An antibody Fv against a DUF2795 domain-containing protein

The target was a DUF2795 domain-containing protein from Geodermatophilaceae.

Target sequence: MTDPHQSATSPGMGQGDVEHRAAIAEALGKEVWPADRETLVAKAQESNAPGRVLADLRRLPEGQRFENVQEVARALGIGTEQHRF

Starting Fv, numbered sequentially along each chain: VH: DVQLQESGPSLVKPSQTLSLTCSVTGDSVTSYAWSWIRKFPGNRLEYMGYVTVQGDTHYNPSLKSRISITRDTSKNQYYLDLNSVTTEDTATYYCANSSLRYWGQGTLVTVSA VL: DIVLTQSPATLSVTPGNSVSLSCRASQSKSYFIHWYQQKSHESPRLLIKAKSTLMSGIPSRFSGSGSGTDFTLSINSVETEDFGMYFCQQTKGRFDTFGGGTKLEIK

Predicted structure:
Amino acid sequence: MTDPHQSATSPGMGQGDVEHRAAIAEALGKEVWPADRETLVAKAQESNAPGRVLADLRRLPEGQRFENVQEVARALGIGTEQHRF
Amino acid sequence: DVQLQESGPSLVKPSQTLSLTCSVTGDSVTSYAWSWIRKFPGNRLEYMGYVTVQGDTHYNPSLKSRISITRDTSKNQYYLDLNSVTTEDTATYYCANSSLRYWGQGTLVTVSA
Amino acid sequence: DIVLTQSPATLSVTPGNSVSLSCRASQSKSYFIHWYQQKSHESPRLLIKAKSTLMSGIPSRFSGSGSGTDFTLSINSVETEDFGMYFCQQTKGRFDTFGGGTKLEIK
Repeated sequence: MTDPHQSATSPGMGQGDVEHRAAIAEALGKEVWPADRETLVAKAQESNAPGRVLADLRRLPEGQRFENVQEVARALGIGTEQHRF
Repeated sequence: DVQLQESGPSLVKPSQTLSLTCSVTGDSVTSYAWSWIRKFPGNRLEYMGYVTVQGDTHYNPSLKSRISITRDTSKNQYYLDLNSVTTEDTATYYCANSSLRYWGQGTLVTVSA
Repeated sequence: DIVLTQSPATLSVTPGNSVSLSCRASQSKSYFIHWYQQKSHESPRLLIKAKSTLMSGIPSRFSGSGSGTDFTLSINSVETEDFGMYFCQQTKGRFDTFGGGTKLEIK
């Protein structure tokens, strides 16, 4: 039986959002930052990321430079409600 | 469709502050992260730093205490300030988006007494 | 910190021949190399992003490859408009580092 408890999630994130962000983070790793959309897509392809992750990364705005996975998640609308001002 | 144009002095004296403007047309200055790059005599390029879409700044450690990059959304411009210049800061200065896909034409700044 | 060494400093080639430009990193780390062309009196132009991704509008005779510390920009069948400076860049380690450049000139 798998443990249904995961690391604590931030308020406002559903379980699906946590798993979605984790899949993106796994595909990109920690060595890619900072990076723009094209570099993130290239890294994810190199890591054989799921098609869902590649599709998400291709939705990122052009011309931005992302410093970490949280900035990517924010740009994709994953769990952004907890990052109000 | 995005276009960039550098402007500012072509001659600056040592110990002064070099101040340059990049005028952005074809899109909002808030749509991209923006950078400054310089090319020294002898064709060496240096990435100086960038400002994010959110307004946070990231600077080359070799320039850390001397560099400031700011933007003015009402004028659709962003700026370079480089303090305490020496003749070693003589270079062609380029504005560009942070991924270096869009570039200005460059402006030569000479630092000389 | 990562130093990028491009070689040769100057490469003379007859149009129609193929060439390879070298970019070597001082450390073996996972990172992406980007390639730029700069012709006289022009701004740099991005050719290859993230080692091997050809930018839109760049001719298919350009390609990038490499791993570890050794990266290559290849130009198949050099054309007269290809002469100029070529720079590699990395965006990991020290804050964004360029190589010293290779001048591609007509033989």

All structures and outcomes here are model-based predictions, untested by experiment.

Step 1. In this binder, VH V53->I did not appreciably alter predicted binding. The longer CDR-H2 side chain rested against target Q64, as valine had. A salt bridge appeared elsewhere, between VL R94 and target E67, but the starting design remained the baseline.

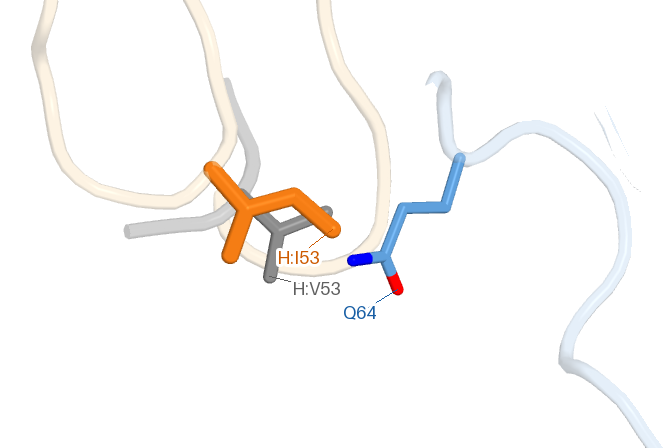
VH V53->I beside target Q64, with the old side chain gray, the new one orange and target residues blue. Dashes in these pictures mark polar contacts in a single prediction; the text counts only contacts that most of the models share.

Step 2. In this model, VL K49->Y appeared to leave the binder much worse at binding the target. The framework lysine had formed a salt bridge with target D36, whereas the tyrosine variant could not be placed reliably. Losing the positive charge, adding a bulky ring, or both may have been responsible. K49 was retained.

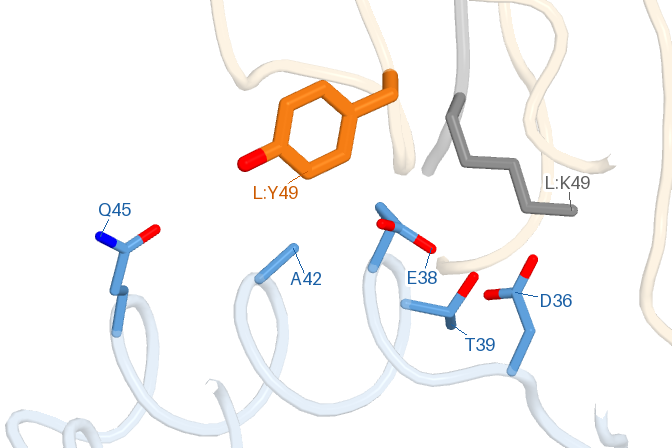
VL K49->Y with target D36, E38, T39, A42 and Q45.

Step 3. The modelled interface after VL D96->L was plausibly less stable. The CDR-L3 aspartate had paired with target R65, and the variant's binding geometry was uncertain. Leucine is similar in size but cannot offset an arginine's charge, which probably explained the decline. D96 stayed.

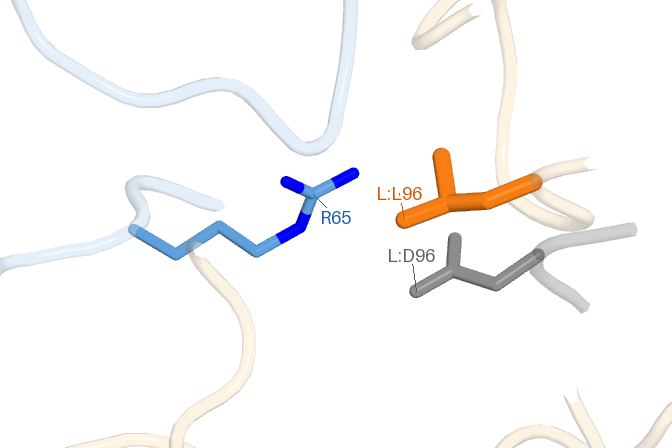
VL D96->L beside target R65.

Step 4. The VH S98->R variant's computed affinity for the target decreased. Both residues lay against target R65, but arginine brought a like charge close to it from CDR-H3. VH Y47 lost its hydrogen bond to R65 and VH Y50 its packing there, despite a new contact from VL T91. Repulsion and crowding were likely causes, and serine was kept.

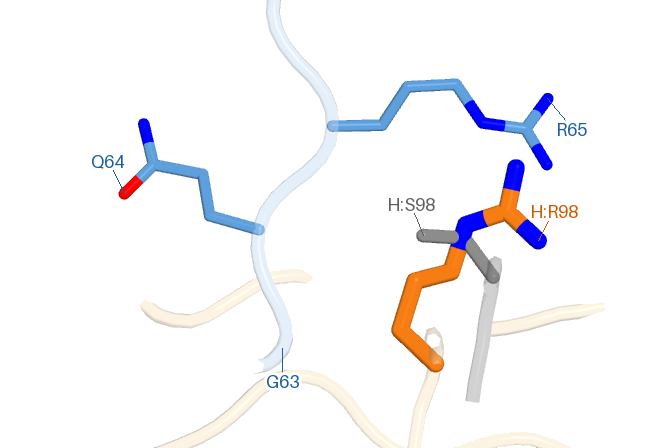
VH S98->R with target G63, Q64 and R65.

Step 5. Predicted affinity for the VH A33->G variant went up. The alanine in CDR-H1 had made a backbone-to-backbone hydrogen bond with target G63, while glycine made no lasting contact. Instead, VH N97 and S99 hydrogen-bonded to the G63 backbone, and VH Y32 moved from target E62 to Q64. Removing the methyl group may have let this target loop settle against CDR-H3. The variant became the baseline.

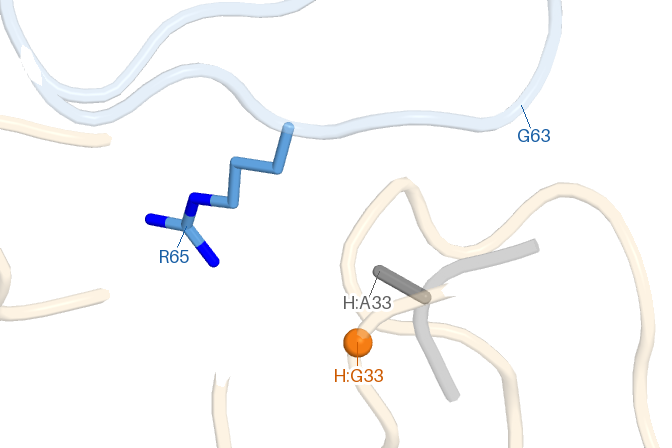
VH A33->G with target G63 and R65.

Step 6. In this binder, VH Q54->E with VL Y31->V left predicted binding about the same. The CDR-H2 glutamine had only grazed target E71 and R74, and glutamate formed a salt bridge with R74. Neither residue at VL 31, in CDR-L1, engaged the target consistently. The new charge pair brought no evident net benefit, and the baseline stood.

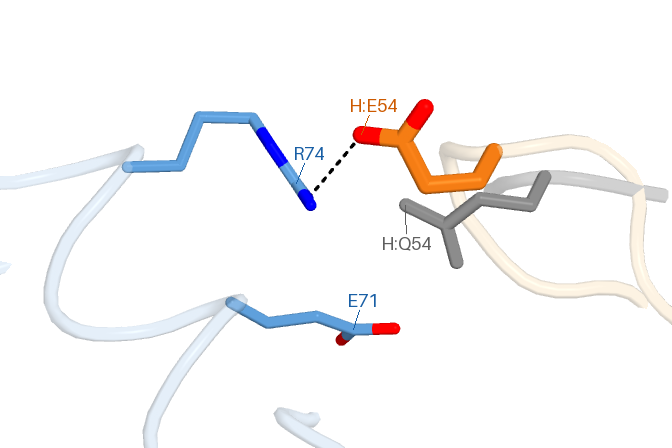
VH Q54->E with target E71 and R74.

Step 7. In this model, VH Y32->F appeared to leave the binder no better or worse at binding. Tyrosine had covered target G63 and Q64; phenylalanine covered E62 and G63, while VH V53 took over at Q64. The hydroxyl therefore seemed dispensable, although the substitution was not adopted.

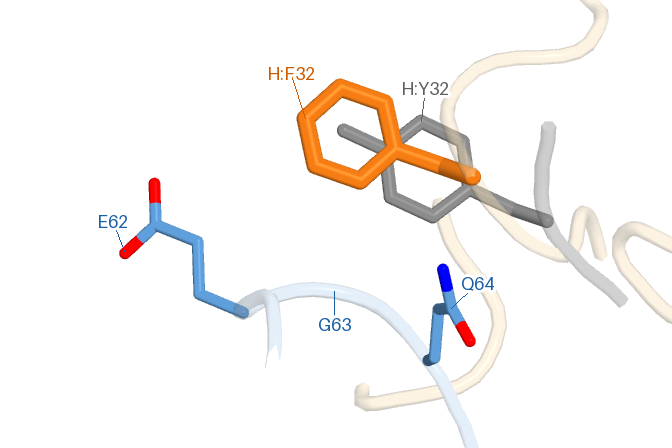
VH Y32->F with target E62, G63 and Q64.

Step 8. The predicted interface after VL A50->H was plausibly less stable. Alanine in CDR-L2 had packed against target T39, and histidine added a hydrogen bond to it. However, the binder shifted, and VL K49 lost its packing on target D36 as contacts rearranged across VH. The ring was probably too large to fit against this helix, so alanine remained.

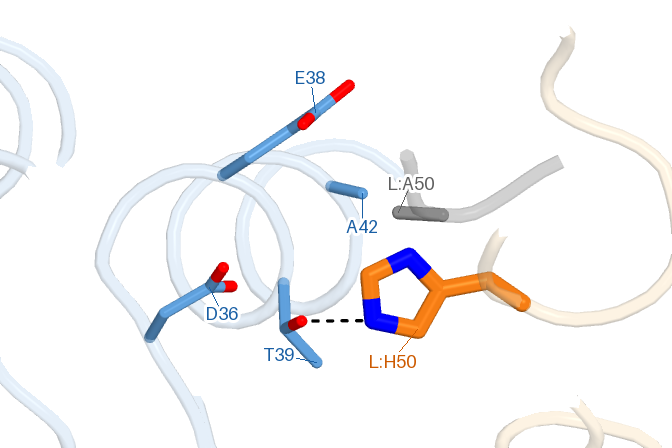
VL A50->H with target D36, E38, T39 and A42.

Step 9. The VH Q54->D variant's predicted affinity was essentially maintained. Where glutamine had made little contact, aspartate formed a salt bridge with target R74 but also approached the like-charged target E71. Attraction and repulsion may have cancelled. The baseline was unchanged.

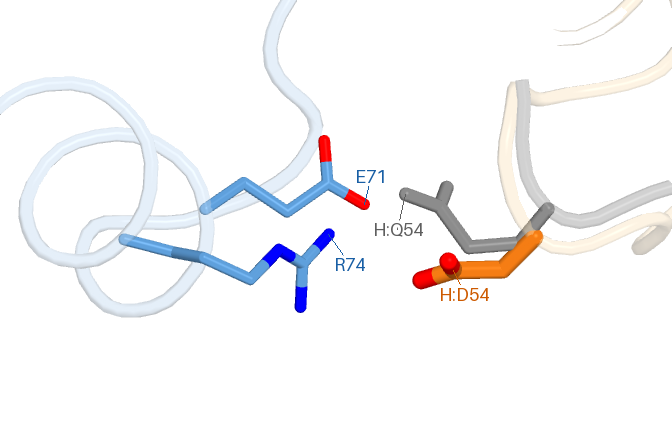
VH Q54->D with target E71 and R74.

Step 10. Predicted affinity for the variant combining VH T52->Y and VH R101->Y stayed about the same. Y52 kept threonine's contact with target E67 and added packing and a hydrogen bond to E71. In CDR-H3, Y101 exchanged arginine's salt bridge with target E62 for packing on E38 and E62 and a hydrogen bond to E38. Meanwhile, VH Y50 and S98 lost their hydrogen bonds to target E67 and R65, respectively. The two substitutions' effects could not be separated, and the pair was set aside.

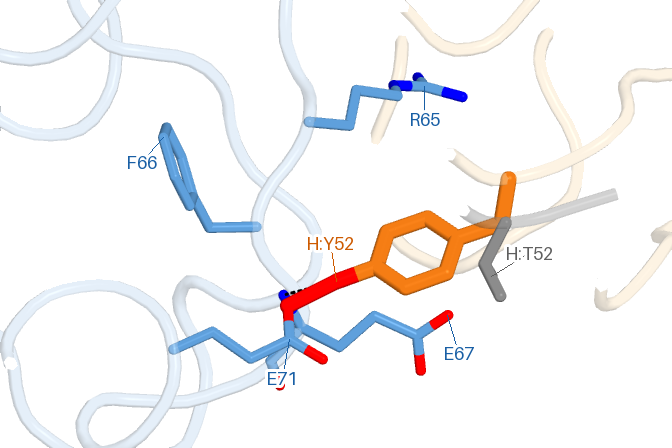
VH T52->Y with target R65, F66, E67 and E71.

Step 11. In this binder, VH S99->I had no clear effect on computed binding. Isoleucine preserved serine's packing on target D36 and G63 and reached R65, but gave up the hydrogen bond to the G63 backbone. Extra packing may have compensated for that bond. Serine was retained.

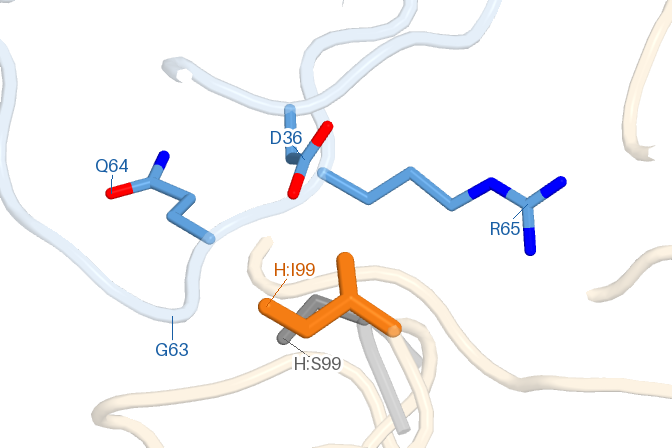
VH S99->I with target D36, G63, Q64 and R65.

Step 12. In this model, VL D96->E appeared to leave binding much as it was. The salt bridge with target R65 survived the longer side chain. Together with step 3, this suggested that charge mattered more here than exact length. The baseline kept aspartate.

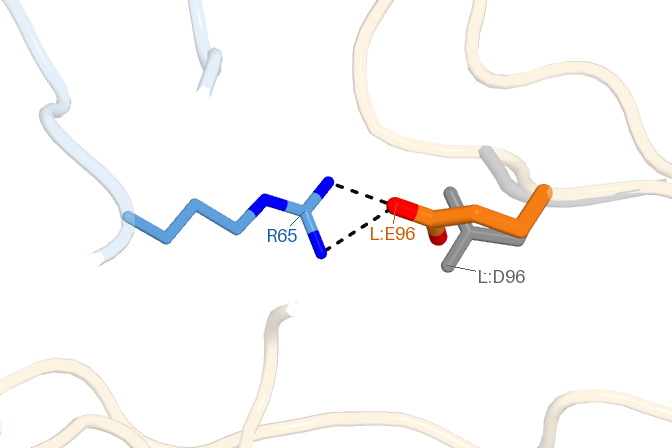
VL D96->E beside target R65.

Step 13. The modelled interface after VL F32->L was plausibly as stable as before. The CDR-L1 phenylalanine had spanned target T39, A42, K43 and E46 along a helix, whereas leucine touched only T39. The contacts did not explain why this loss was tolerated. F32 stayed in the baseline.

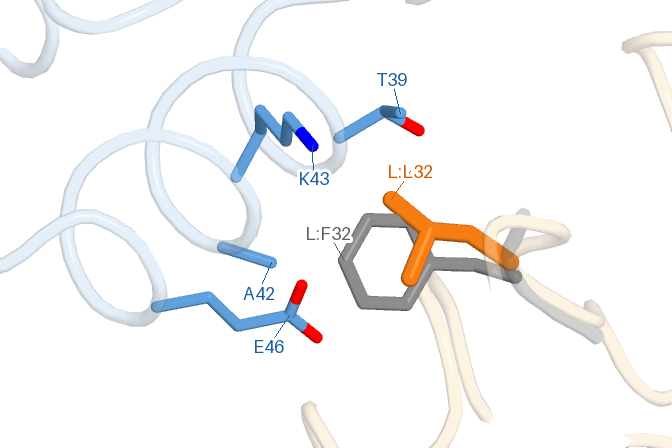
VL F32->L with target T39, A42, K43 and E46.

Step 14. The VH R101->Y variant's predicted affinity increased greatly. Arginine's salt bridge with target E62 gave way to tyrosine packing on E62 and G63. A flat ring may have suited this loop better than a flexible charged chain, particularly as glycine leaves its backbone accessible. The result also suggested that VH T52->Y had masked the benefit in step 10. This variant became the baseline.

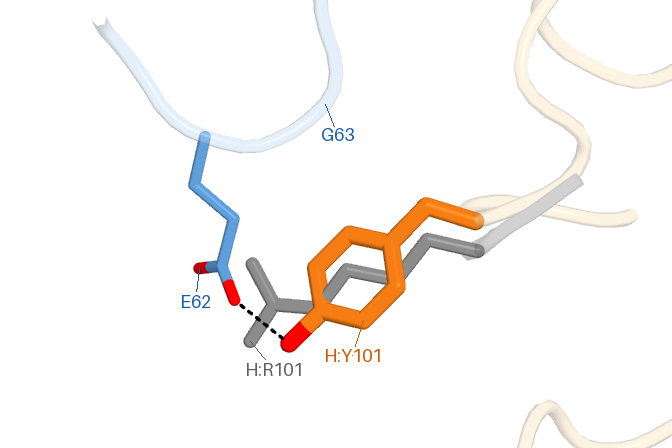
VH R101->Y with target E62 and G63.

Step 15. Predicted affinity for the VL A50->M variant went down sharply. Alanine had only brushed target E38, T39 and A42 in this baseline, and methionine packed against T39 and A42. Yet VL K49 lost its packing on target D36, and VL R94 lost both its contact with target P34 and its salt bridge with E67. As with histidine, added bulk seemed to disrupt contacts elsewhere. Alanine was kept.

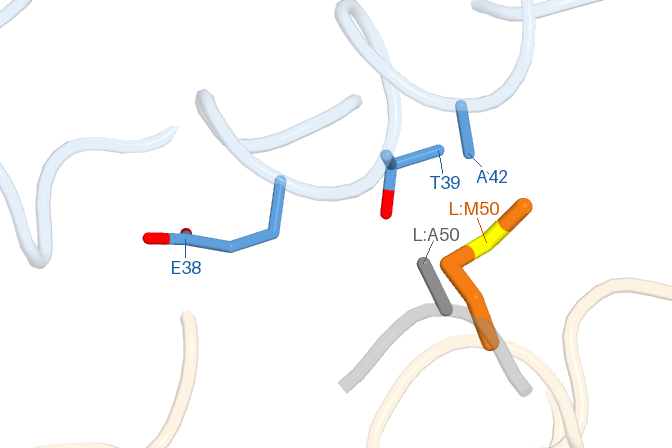
VL A50->M with target E38, T39 and A42.

Step 16. In this binder, which now carried VH Y101, VH Q54->E with VL Y31->V boosted predicted binding. As in step 6, E54 replaced a glancing contact with a salt bridge to target R74, and VL 31 made no persistent contact before or after. This time CDR-L1 also engaged further: VL K29 paired with target E31, VL S30 hydrogen-bonded to target K43, and VL F32 reached target E46. The benefit apparently depended on the background and could not be assigned to either substitution. Both entered the baseline.

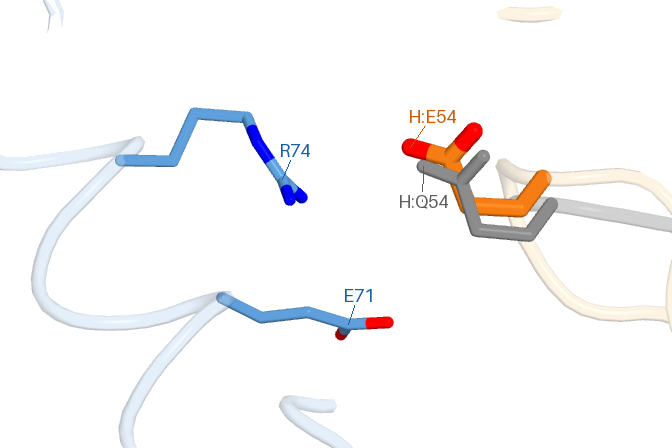
VH Q54->E with target E71 and R74.

Step 17. In this model, VL K29->L appeared to leave the binder about as good at binding. Lysine's packing and salt bridge with target E31 disappeared, and leucine found no stable partner. VL S30 switched its hydrogen bond from target K43 to E46, and VL V31 took over from VL F32 at target A42. This rearrangement may have absorbed the loss. The baseline kept K29.

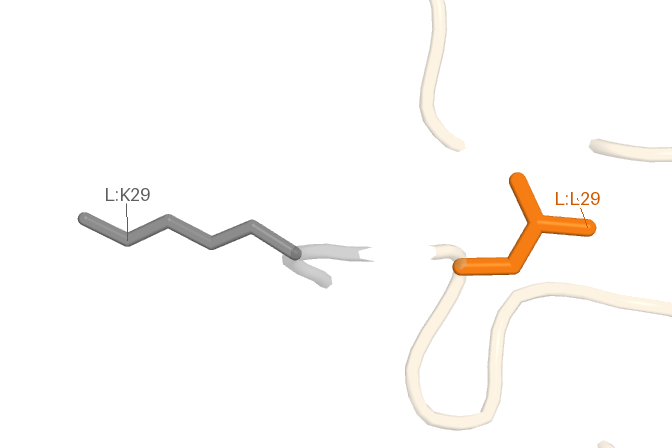
VL K29->L, with the old binder laid onto the new pose and no target residue near enough to draw.

Step 18. The computed interface after VL M55->F was plausibly as stable as before. Methionine in CDR-L2 had skimmed target E38 and E62, and phenylalanine skimmed only E62, while VH Y101 lost its packing on target D36. The position seemed peripheral, and the substitution was not carried forward.

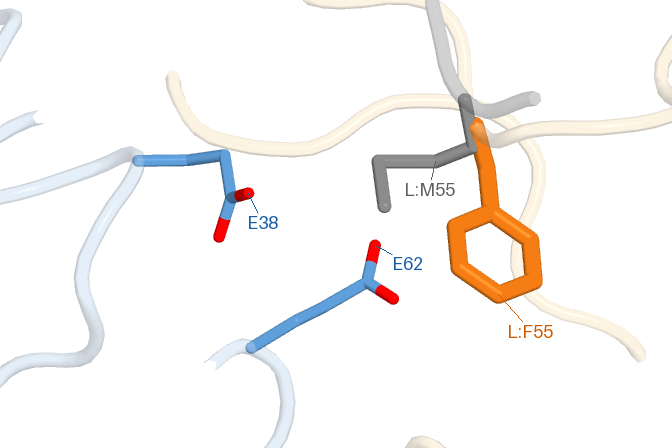
VL M55->F with target E38 and E62.

The best design was that of step 16, carrying VH A33->G, VH Q54->E, VH R101->Y and VL Y31->V. It was predicted to bind far better than the starting Fv, through a confidently modelled interface.

Final sequences: VH: DVQLQESGPSLVKPSQTLSLTCSVTGDSVTSYGWSWIRKFPGNRLEYMGYVTVEGDTHYNPSLKSRISITRDTSKNQYYLDLNSVTTEDTATYYCANSSLYYWGQGTLVTVSA VL: DIVLTQSPATLSVTPGNSVSLSCRASQSKSVFIHWYQQKSHESPRLLIKAKSTLMSGIPSRFSGSGSGTDFTLSINSVETEDFGMYFCQQTKGRFDTFGGGTKLEIK

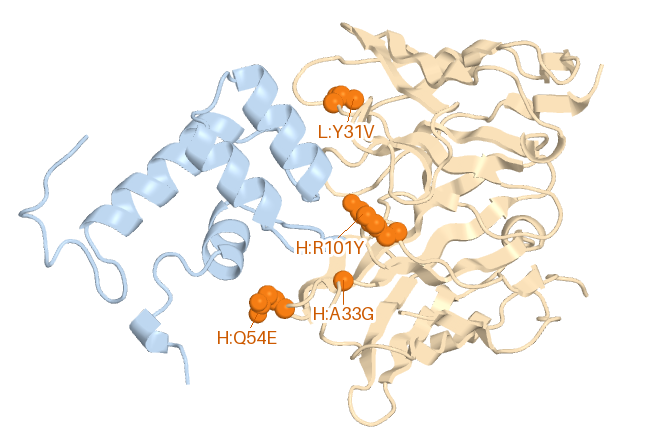
The whole final complex, with the target pale blue, the binder pale orange and side chains differing from the start as orange spheres.

Overall, the predictions favored a positive charge at VL 49 facing target D36 and an acid, aspartate or glutamate, at VL 96 facing target R65. VH Y47, Y50 and S98 also surrounded R65, and VL R94 paired with target E67. Near target E62 and G63, the preference was for glycine at VH 33 and tyrosine at VH 101, which in the final model also hydrogen-bonded to target D36 and E38. VH E54, opposite target R74, was favored only together with VL V31 once VH Y101 was present. VL 29, 32 and 55 and VH 32, 53 and 99 tolerated the replacements tried.

The predictions argued against bulk at VL 50 beside the target T39 helix, another positive charge near target R65, and uncharged replacements at VL 49 or 96. A new hydrogen bond or extra packing was a poor guide on its own when contacts elsewhere were lost.